# A nanobody against a Sporolactobacillus PTS sugar transporter subunit IIA

The starting design was a 119-residue nanobody that sat against loops and helices of PTS sugar transporter subunit IIA from Sporolactobacillus, using all three CDRs and part of its framework. Every structure and binding outcome here was computed, and none was measured experimentally.

Target (possibly one domain of the protein): MTIQIGFQSSDIYSLSAANQQELFNLLGEELVKRGDVVETFSEAVYNREKQYPTALDMQPVFAGGPNIAIPHTEPRYCKSRKVVVVRLSQPIDFYNMINPKQNLPVQYLFAILNNDPSTQTNILASLMDLFKSDHFLEKLGKAANSNDVYDVLKQYANVVCA

Starting nanobody: EVQLVESGGGLVQPGGSLRLSCAASGRTISGWPVGWFRQAPGQEREFVALILWNDGFTDYSDSAKGRFTISRDNAKNTVYLQMNSLKPEDTGVYFCAARDILREEGLYWGQGTQVTVSS

Backbone model:
């Protein structure tokens, strides 16, 4: 069954960063260039992540697979409605969203850009269904680049006309 | 706006069982991440269990694995912690916490329910 989340290959990034701040600066710079966010987005999402962590421990779902964060910020920082996927060359430490003392090595970000908050609950539910899909985390863990990530997403996500 | 009320605590013998409830009022918490935490006297609050969304994801502390089960009943706006094979070291005040991840706020906390495991 195909998950009803549309992904475009142009919204999948491979980034290398030493820490969260550098990661969000690099990502924000790219998203500003594309017109997806305002210039203050990177500071806003970084500060929100520090206050309200978004990492998910995926080990109970698939041991040895990648952990995921779902960073997001207020609608006023976003110019579009989409999920941006980031593959990190090395894991970066994030904190668990419900257990704030737990530090998690995160390999992937599914960053939510949403200038209309009324629909964000549906996006979260669809992402959770995706993350627990059979073999999804295993295949995602084997991806070597953004093209591989897109190929994995196409197997589980809805058909999207790029 | 959201109120969380824990119940089901009490005195139980080692090896016994208790079922804790975290009832929410004011707003539905269906789809919210929810955690259980406990605090023994003179100790910091420690994580026990979490449930994400509608039973899709659960996780447990090492001391809870295999003995405790977290679950939710969305129709009753309630999250449960089934605690089996209780030990004296499980004694403490148990708190539930829930987070609306669409808001800018941290965790909402209940007032706690006392669990005492003693012969």
């Amino acid at each position: 069954m195909t998950i009803q989340i549309g992904f475009q290959s142009s919204d999948i990034y491979s980034l290398s960063a030493a820490n969260q701040q550098e990661l969000f600066n690099l990502l924000g710079e790219e998203l500003v260039k594309r017109g997806d966010v305002v210039e203050t987005f990177s500071e806003a999402v970084y500060n929100r992540e520090k206050q309200y962590p978004t990492a998910l421990d995926m080990q109970p779902v698939f041991a040895g697979g990648p952990n995921i964060a779902i960073p997001h910020t207020e609608p006023r920082y976003c110019k579009s409605r989409k999920v941006v996927v980031v593959r990190l060359s090395q894991p970066i430490d994030f904190y668990n969203m419900i257990n704030p003392k737990q530090n998690l090595p995160v390999q992937y970000l599914f960053a939510i850009l949403n200038n209309d908050p009324s629909t964000q609950t549906n996006i979260l539910a669809s992402l959770m269904d995706l993350f627990k899909s059979d073999h999804f985390l295993e295949k995602l863990g084997k991806a070597a680049n953004s093209n591989d990530v897109y190929d994995v997403l196409k197997q589980y996500a809805n058909v999207v006309c790029a | 706006e959201v109120q969380l009320v824990e119940s089901g605590g009490g005195l139980v013998q080692p090896g016994g069982s208790l079922r804790l409830s975290c009832a929410a009022s004011g707003r539905t918490i269906s789809g919210w991440p929810v955690g259980w935490f406990r605090q023994a006297p003179g100790q910091e609050r420690e994580f026990v269990a979490l449930i994400l969304w509608n039973d899709g994801f659960t996780d447990y502390s090492d001391s809870a694995k295999g003995r405790f089960t977290i679950s939710r009943d969305n129709a009753k706006n309630t999250v449960y912690l089934q605690m089996n094979s209780l030990k004296p070291e499980d004694t403490g005040v148990y708190f539930c916490a829930a987070r609306d991840i669409l808001r800018e706020e941290g965790l909402y906390w209940g007032q706690g329910t006392q669990v005492t495991v003693s012969s």

Numbering runs sequentially along each chain, not by an antibody scheme. The binder's Pro33, Leu50, Leu52 and Leu107 gathered around the target's Met97 and Ile98, while framework Glu44 and Arg45 held target Lys101. CDR2 covered the target's Val61 and Met128, and CDR3 ran past its Tyr52, His72 and Leu124. Each design below changed one binder residue in the baseline, meaning the best design up to that point.

## The CDR2 edge and CDR3 near target Tyr52

Serine in place of Phe57 was predicted to be harmful. The phenyl ring had lain against the target's Met58, Val61, Met128 and Lys132, whereas serine only grazed Val61. Binder Trp53 picked up a contact with that valine, but a small polar side chain probably left too much of this greasy patch uncovered.

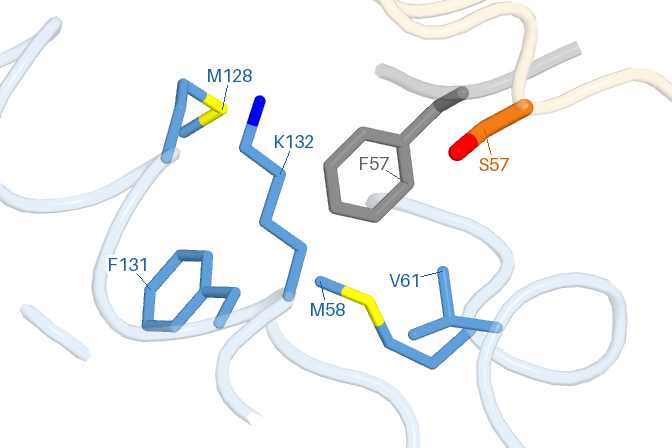
Serine (orange) in place of Phe57 (gray), with target Met58, Val61, Met128, Phe131 and Lys132 in blue. In every panel, a dashed line is a polar contact in that particular model; the text goes by what most predictions agree on, which may be fewer bonds.

With aspartate in place of Glu105, the nanobody was expected to be a much weaker binder. Glutamate had only brushed target Tyr52, yet the variant could not be placed on the target with confidence. The swap kept the charge and removed just one methylene, and the contacts do not explain so large an effect.

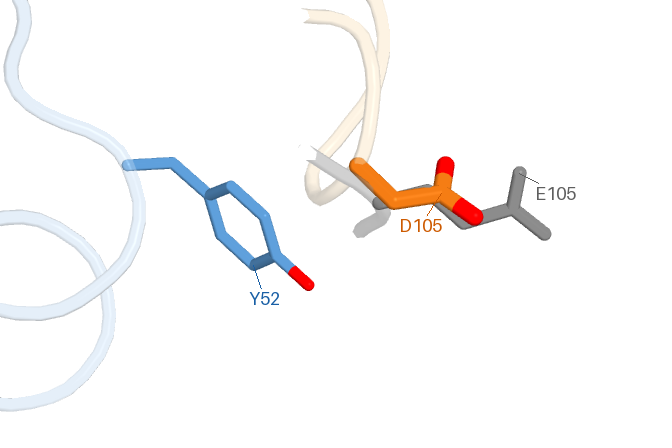
Aspartate in place of Glu105, shown with target Tyr52.

## Around target Met97 and Ile98

Arginine in place of Pro33 was expected to reduce affinity. Proline had nestled against the target's Met97 and Ile98, while arginine kept only a faint touch on Met97. The nanobody settled in a different position, gaining some CDR2 contacts but losing its framework's hold on target Asn99 and Lys101. A long, charged side chain apparently suited this nonpolar spot poorly.

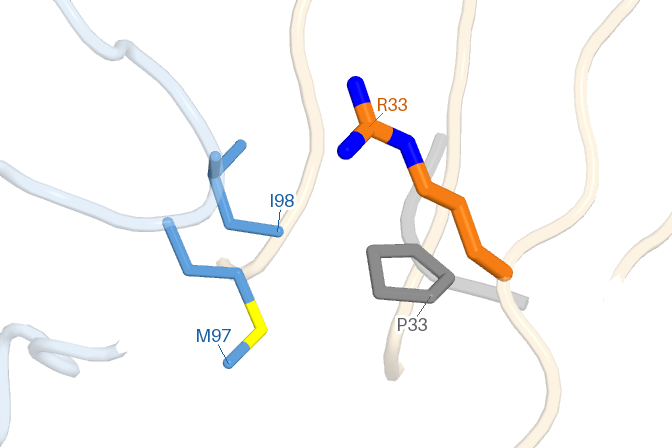
Arginine in place of Pro33, beside target Met97 and Ile98.

Isoleucine in place of Leu50 was predicted to be very harmful. Leucine had rested on target Ile98, and its isomer gave no reliable binding arrangement. Since the two are similarly hydrophobic, shape was the likely issue: isoleucine branches closer to the backbone and fills space differently.

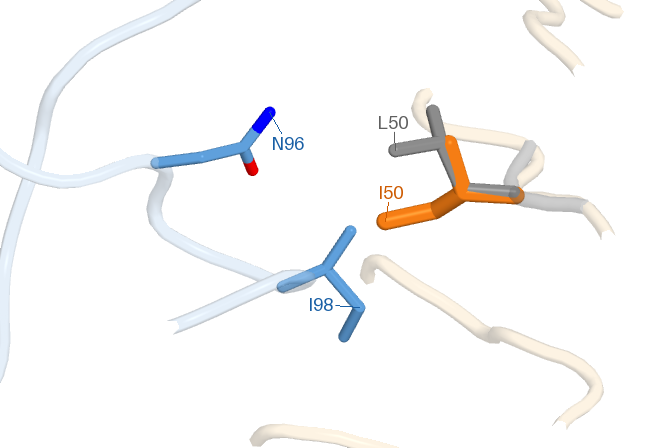
Isoleucine in place of Leu50, overlaid on the earlier design's pose, with target Asn96 and Ile98.

A design with serine in place of Leu107 was expected to bind far more weakly. This CDR3 leucine had also leaned on target Ile98, and without it the placement of the nanobody became uncertain. Serine may have removed nonpolar cover from Ile98, or support from the CDR3 loop itself.

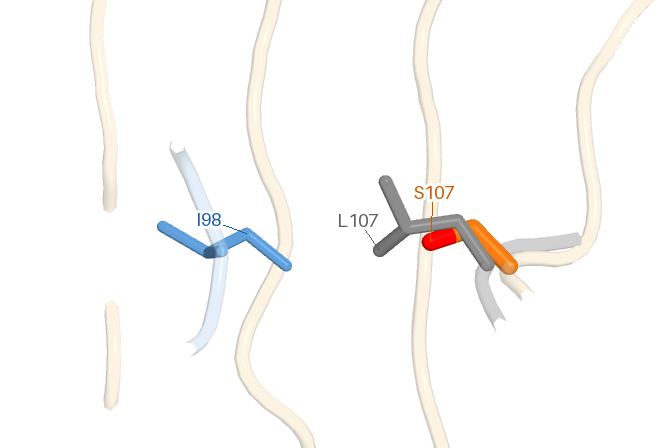
Serine in place of Leu107, overlaid on the earlier design's pose, with target Ile98.

Serine in place of Gly35 was expected to reduce affinity sharply. Both residues made only glancing contact with target Ile98, so the visible changes lay elsewhere. Binder Arg45 lost its backbone hydrogen bond to target Lys101, and binder Phe47 and Phe57 came away from target Asn99 and Met58, respectively. Perhaps there was no room here for even a small side chain.

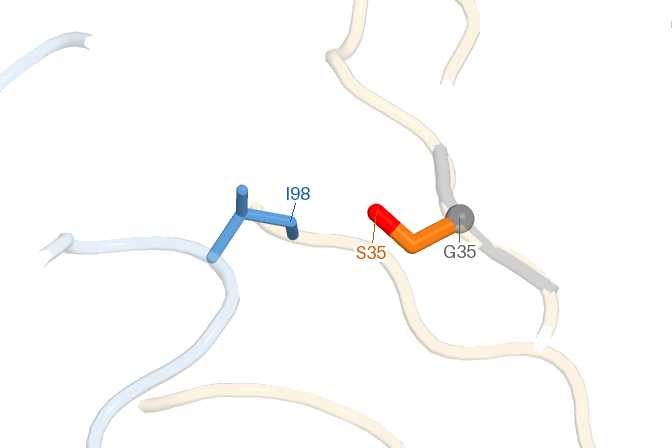
Serine in place of Gly35 near target Ile98, with the old binder overlaid on the new pose.

## CDR3 along target Arg48 and His72

Glycine in place of Arg103 was predicted to be harmless, though no improvement. Arginine had scarcely reached target Arg48, and glycine formed a backbone hydrogen bond to it. Binder Ile101 gained a contact with target Ile70, while binder Glu104 lost its side-chain contact with target Tyr52. The arginine side chain seemed dispensable, but the baseline stayed as it was.

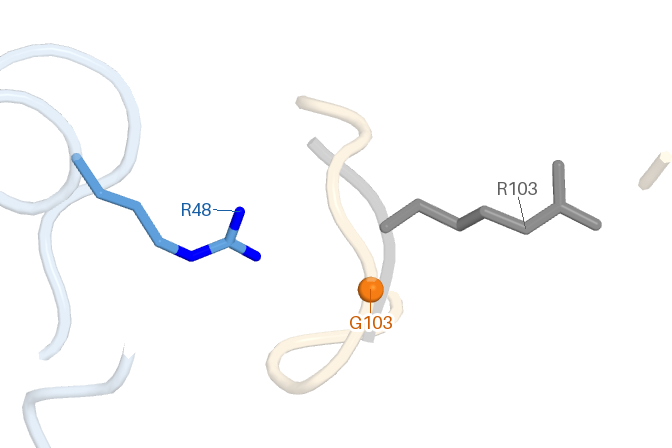
Glycine in place of Arg103, next to target Arg48.

Tryptophan in place of Glu104 left the expected affinity about the same. Glutamate had touched the target's Arg48, Tyr52 and Glu74, with a backbone hydrogen bond to Tyr52 and its negative charge uncomfortably near that of Glu74. Tryptophan lay against target Arg48, His72 and Thr73 and made a backbone hydrogen bond to Arg48. Binder Phe57 also lost touch with target Met58. The gains and losses may have cancelled, and the swap was not kept.

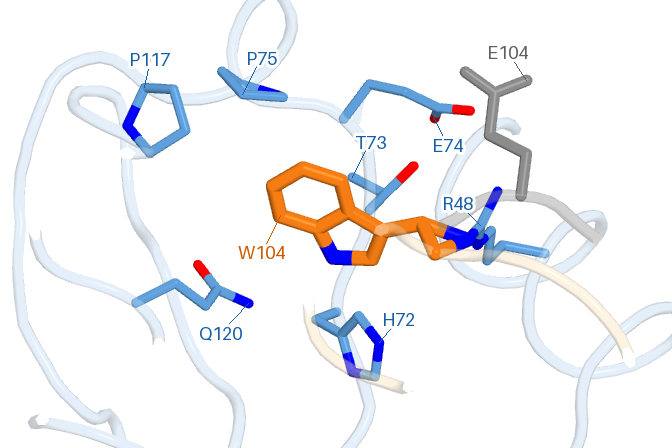
Tryptophan in place of Glu104, among target residues including Arg48, His72, Thr73 and Glu74.

Phenylalanine in place of Ile101 was predicted to be helpful. Isoleucine had contacted the target's Met97 and Leu124 and made a backbone hydrogen bond to His72. Phenylalanine preserved all of this and also pressed against target Thr54, Ile70 and His72. The larger ring appeared to fill a mostly nonpolar pocket that isoleucine had left partly empty. This design became the baseline.

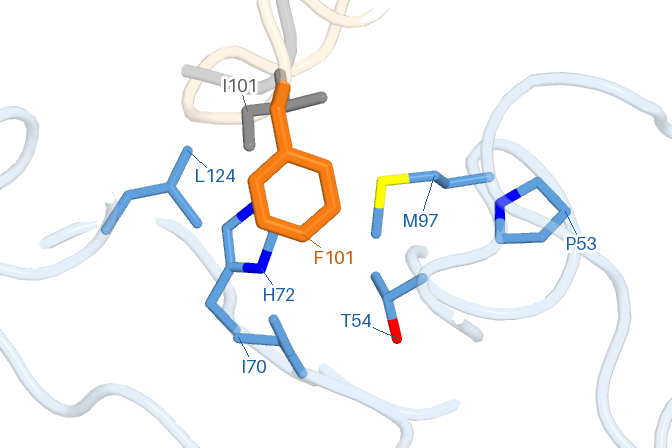
Phenylalanine in place of Ile101, with target Pro53, Thr54, Ile70, His72, Met97 and Leu124.

On that background, asparagine in place of Glu104 was expected to enhance affinity. Glutamate had sat against target Tyr52 and the like-charged Glu74, whereas asparagine touched Arg48, Tyr52 and His72 and hydrogen-bonded to His72. Nearby, binder Phe37 and Arg99 took up contact with target Ile98 as binder Leu107 let go of it. Tryptophan had also removed the charge without a gain, albeit on the earlier baseline, so the compact amide and its bond to His72 probably mattered too. Asn104 joined Phe101 in the baseline.

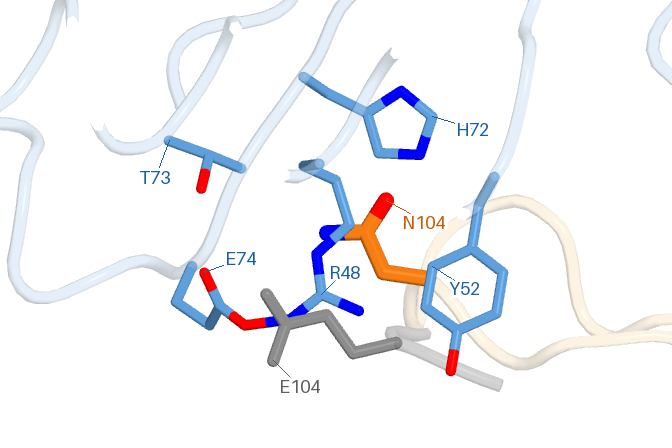
Asparagine in place of Glu104, with target Arg48, Tyr52, His72, Thr73 and Glu74.

Serine in place of Phe101 was expected to make a far weaker binder. The backbone hydrogen bond to target His72 survived, but all of the ring's packing disappeared. Binder Asn104 also turned from His72 toward target Arg48 and Glu74. Serine, isoleucine and phenylalanine together suggested that this pocket rewarded nonpolar bulk, and that the backbone bond alone was not enough.

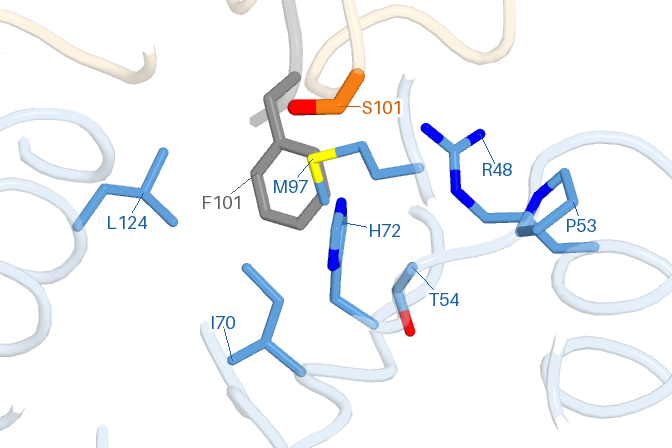
Serine in place of Phe101, with target residues including Thr54, Ile70, His72, Met97 and Leu124.

## The target's Leu124 helix and Tyr52 loop

With histidine in place of Trp53, predicted affinity was essentially unchanged. Tryptophan had rested on target Met128, and histidine touched both Met128 and Ala125. Binder Leu52 and Phe57 added contacts with target Met128 and Lys132, respectively, which may have made up for the smaller ring. The baseline kept its tryptophan.

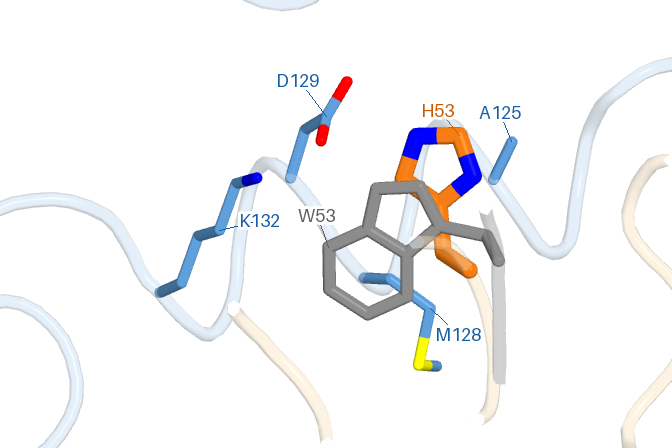
Histidine in place of Trp53, facing target Ala125, Met128, Asp129 and Lys132.

Methionine in place of Arg99 was predicted to be severely harmful. Arginine had lain against the target's Tyr52 and Ile98 while hydrogen-bonding to the backbone of Pro53 and Met97. The methionine variant yielded no trustworthy model of the complex. Methionine is long and flexible but cannot donate side-chain hydrogen bonds, so the link between those target loops was presumably lost.

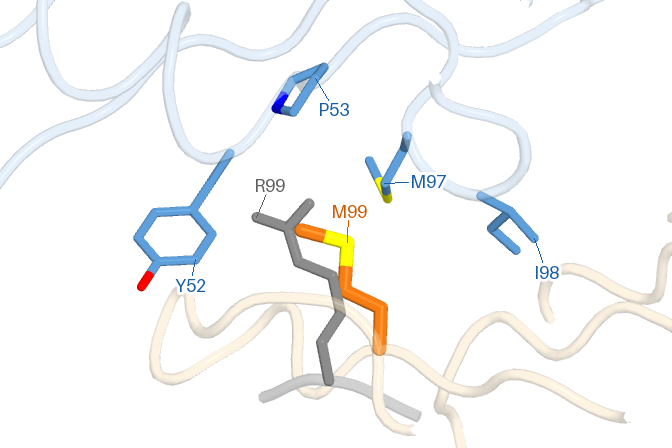
Methionine in place of Arg99, with target Tyr52, Pro53, Met97 and Ile98.

Asparagine in place of Gly31 was expected to give a stronger binder. Like the glycine, it had only marginal contact with target Leu124, but binder Trp53 gained a hydrogen bond to the backbone of that leucine. The benefit may have been indirect, with CDR1 helping to position CDR2, though the contacts do not show how. Asn31 was carried into the baseline.

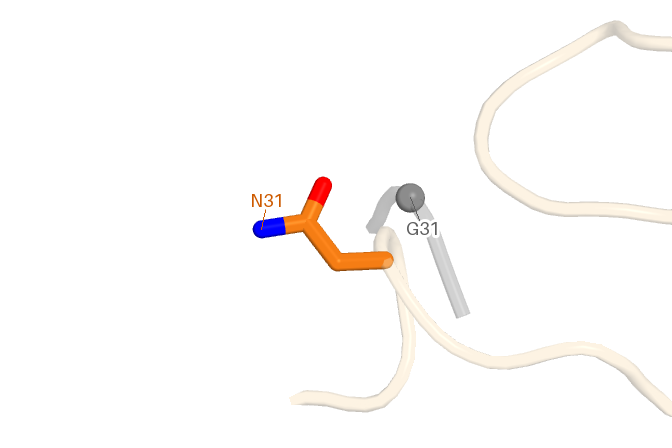
Asparagine in place of Gly31, with no target residue near enough to be drawn.

Lysine in place of Arg99 was expected to reduce affinity greatly. It retained the positive charge and the hydrogen bond to the backbone of target Pro53, but lost the bond to Met97 and the packing against Tyr52 and Ile98. The binder's Phe37, Arg45 and Trp53 lost target contacts as well. Taken with methionine, this suggested that neither length nor charge sufficed, and that the site needed arginine's broad guanidinium group to bridge the loops.

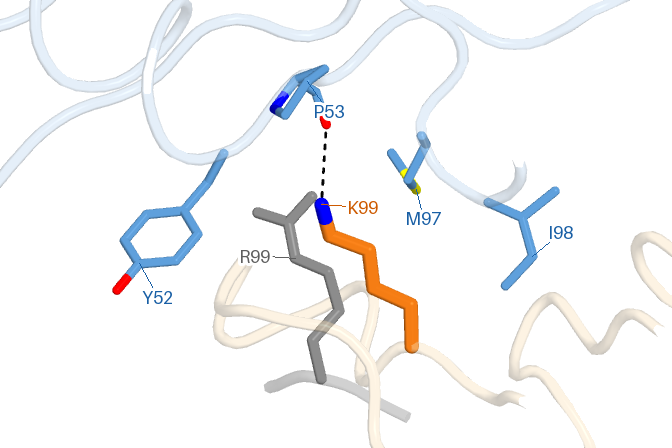
Lysine in place of Arg99, with target Tyr52, Pro53, Met97 and Ile98.

Asparagine in place of Gly106 was predicted to be strongly harmful. Glycine had just skimmed target Tyr52, and asparagine found no consistent partner. CDR3 gained contacts elsewhere, but binder Arg45 and Trp53 lost their hydrogen bonds to target Lys101 and Leu124, respectively. The loop may have depended on glycine's small size or backbone freedom.

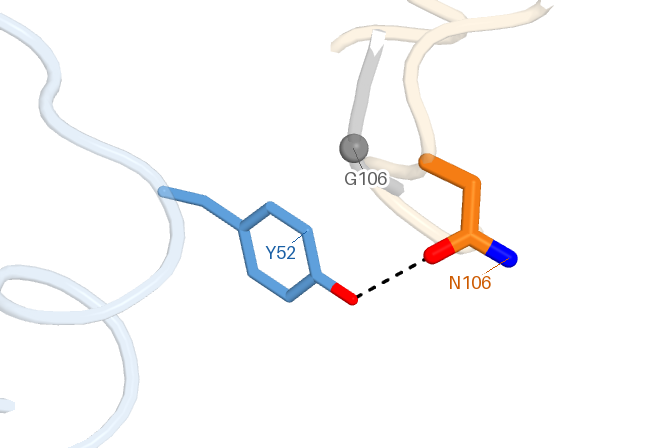
Asparagine in place of Gly106, shown with target Tyr52.

## The whole interface

The best design carried asparagine in place of Gly31, phenylalanine in place of Ile101 and asparagine in place of Glu104. It was expected to be a much stronger binder than the starting nanobody, and its interface was modelled with confidence.

Final nanobody: EVQLVESGGGLVQPGGSLRLSCAASGRTISNWPVGWFRQAPGQEREFVALILWNDGFTDYSDSAKGRFTISRDNAKNTVYLQMNSLKPEDTGVYFCAARDFLRNEGLYWGQGTQVTVSS

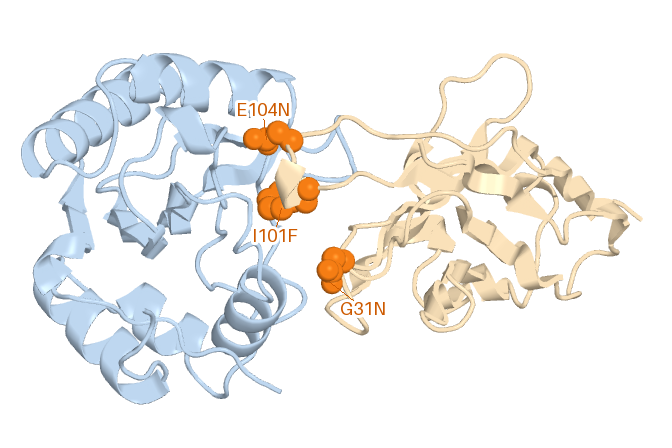
The final complex, with the target in pale blue, the binder in pale orange and the side chains that differ from the start as orange spheres.

For this target, the predictions favored a large hydrophobic ring at binder position 101, filling the pocket lined by target Thr54, Ile70, His72, Met97 and Leu124. They favored arginine at 99 to bridge the backbone of target Pro53 and Met97, and a small neutral amide at 104 to engage target His72 without repelling Glu74. Binder Phe57 suited the nonpolar patch at target Val61 and Met128, and Asn31 seemed to help indirectly. Binder position 53 accepted either ring tested, and 103 needed no side chain.

Near target Ile98, the predictions favored keeping the binder's Pro33, Gly35, Leu50 and Leu107, and in CDR3 also Glu105 and Gly106. Framework contacts with target Asn99 and Lys101 were never swapped directly, but they were lost in several designs predicted to be weaker. The changes to avoid were small polar residues at hydrophobic contacts, side chains added at binder Gly35 or Gly106, and seemingly conservative swaps at binder positions 50, 99 and 105.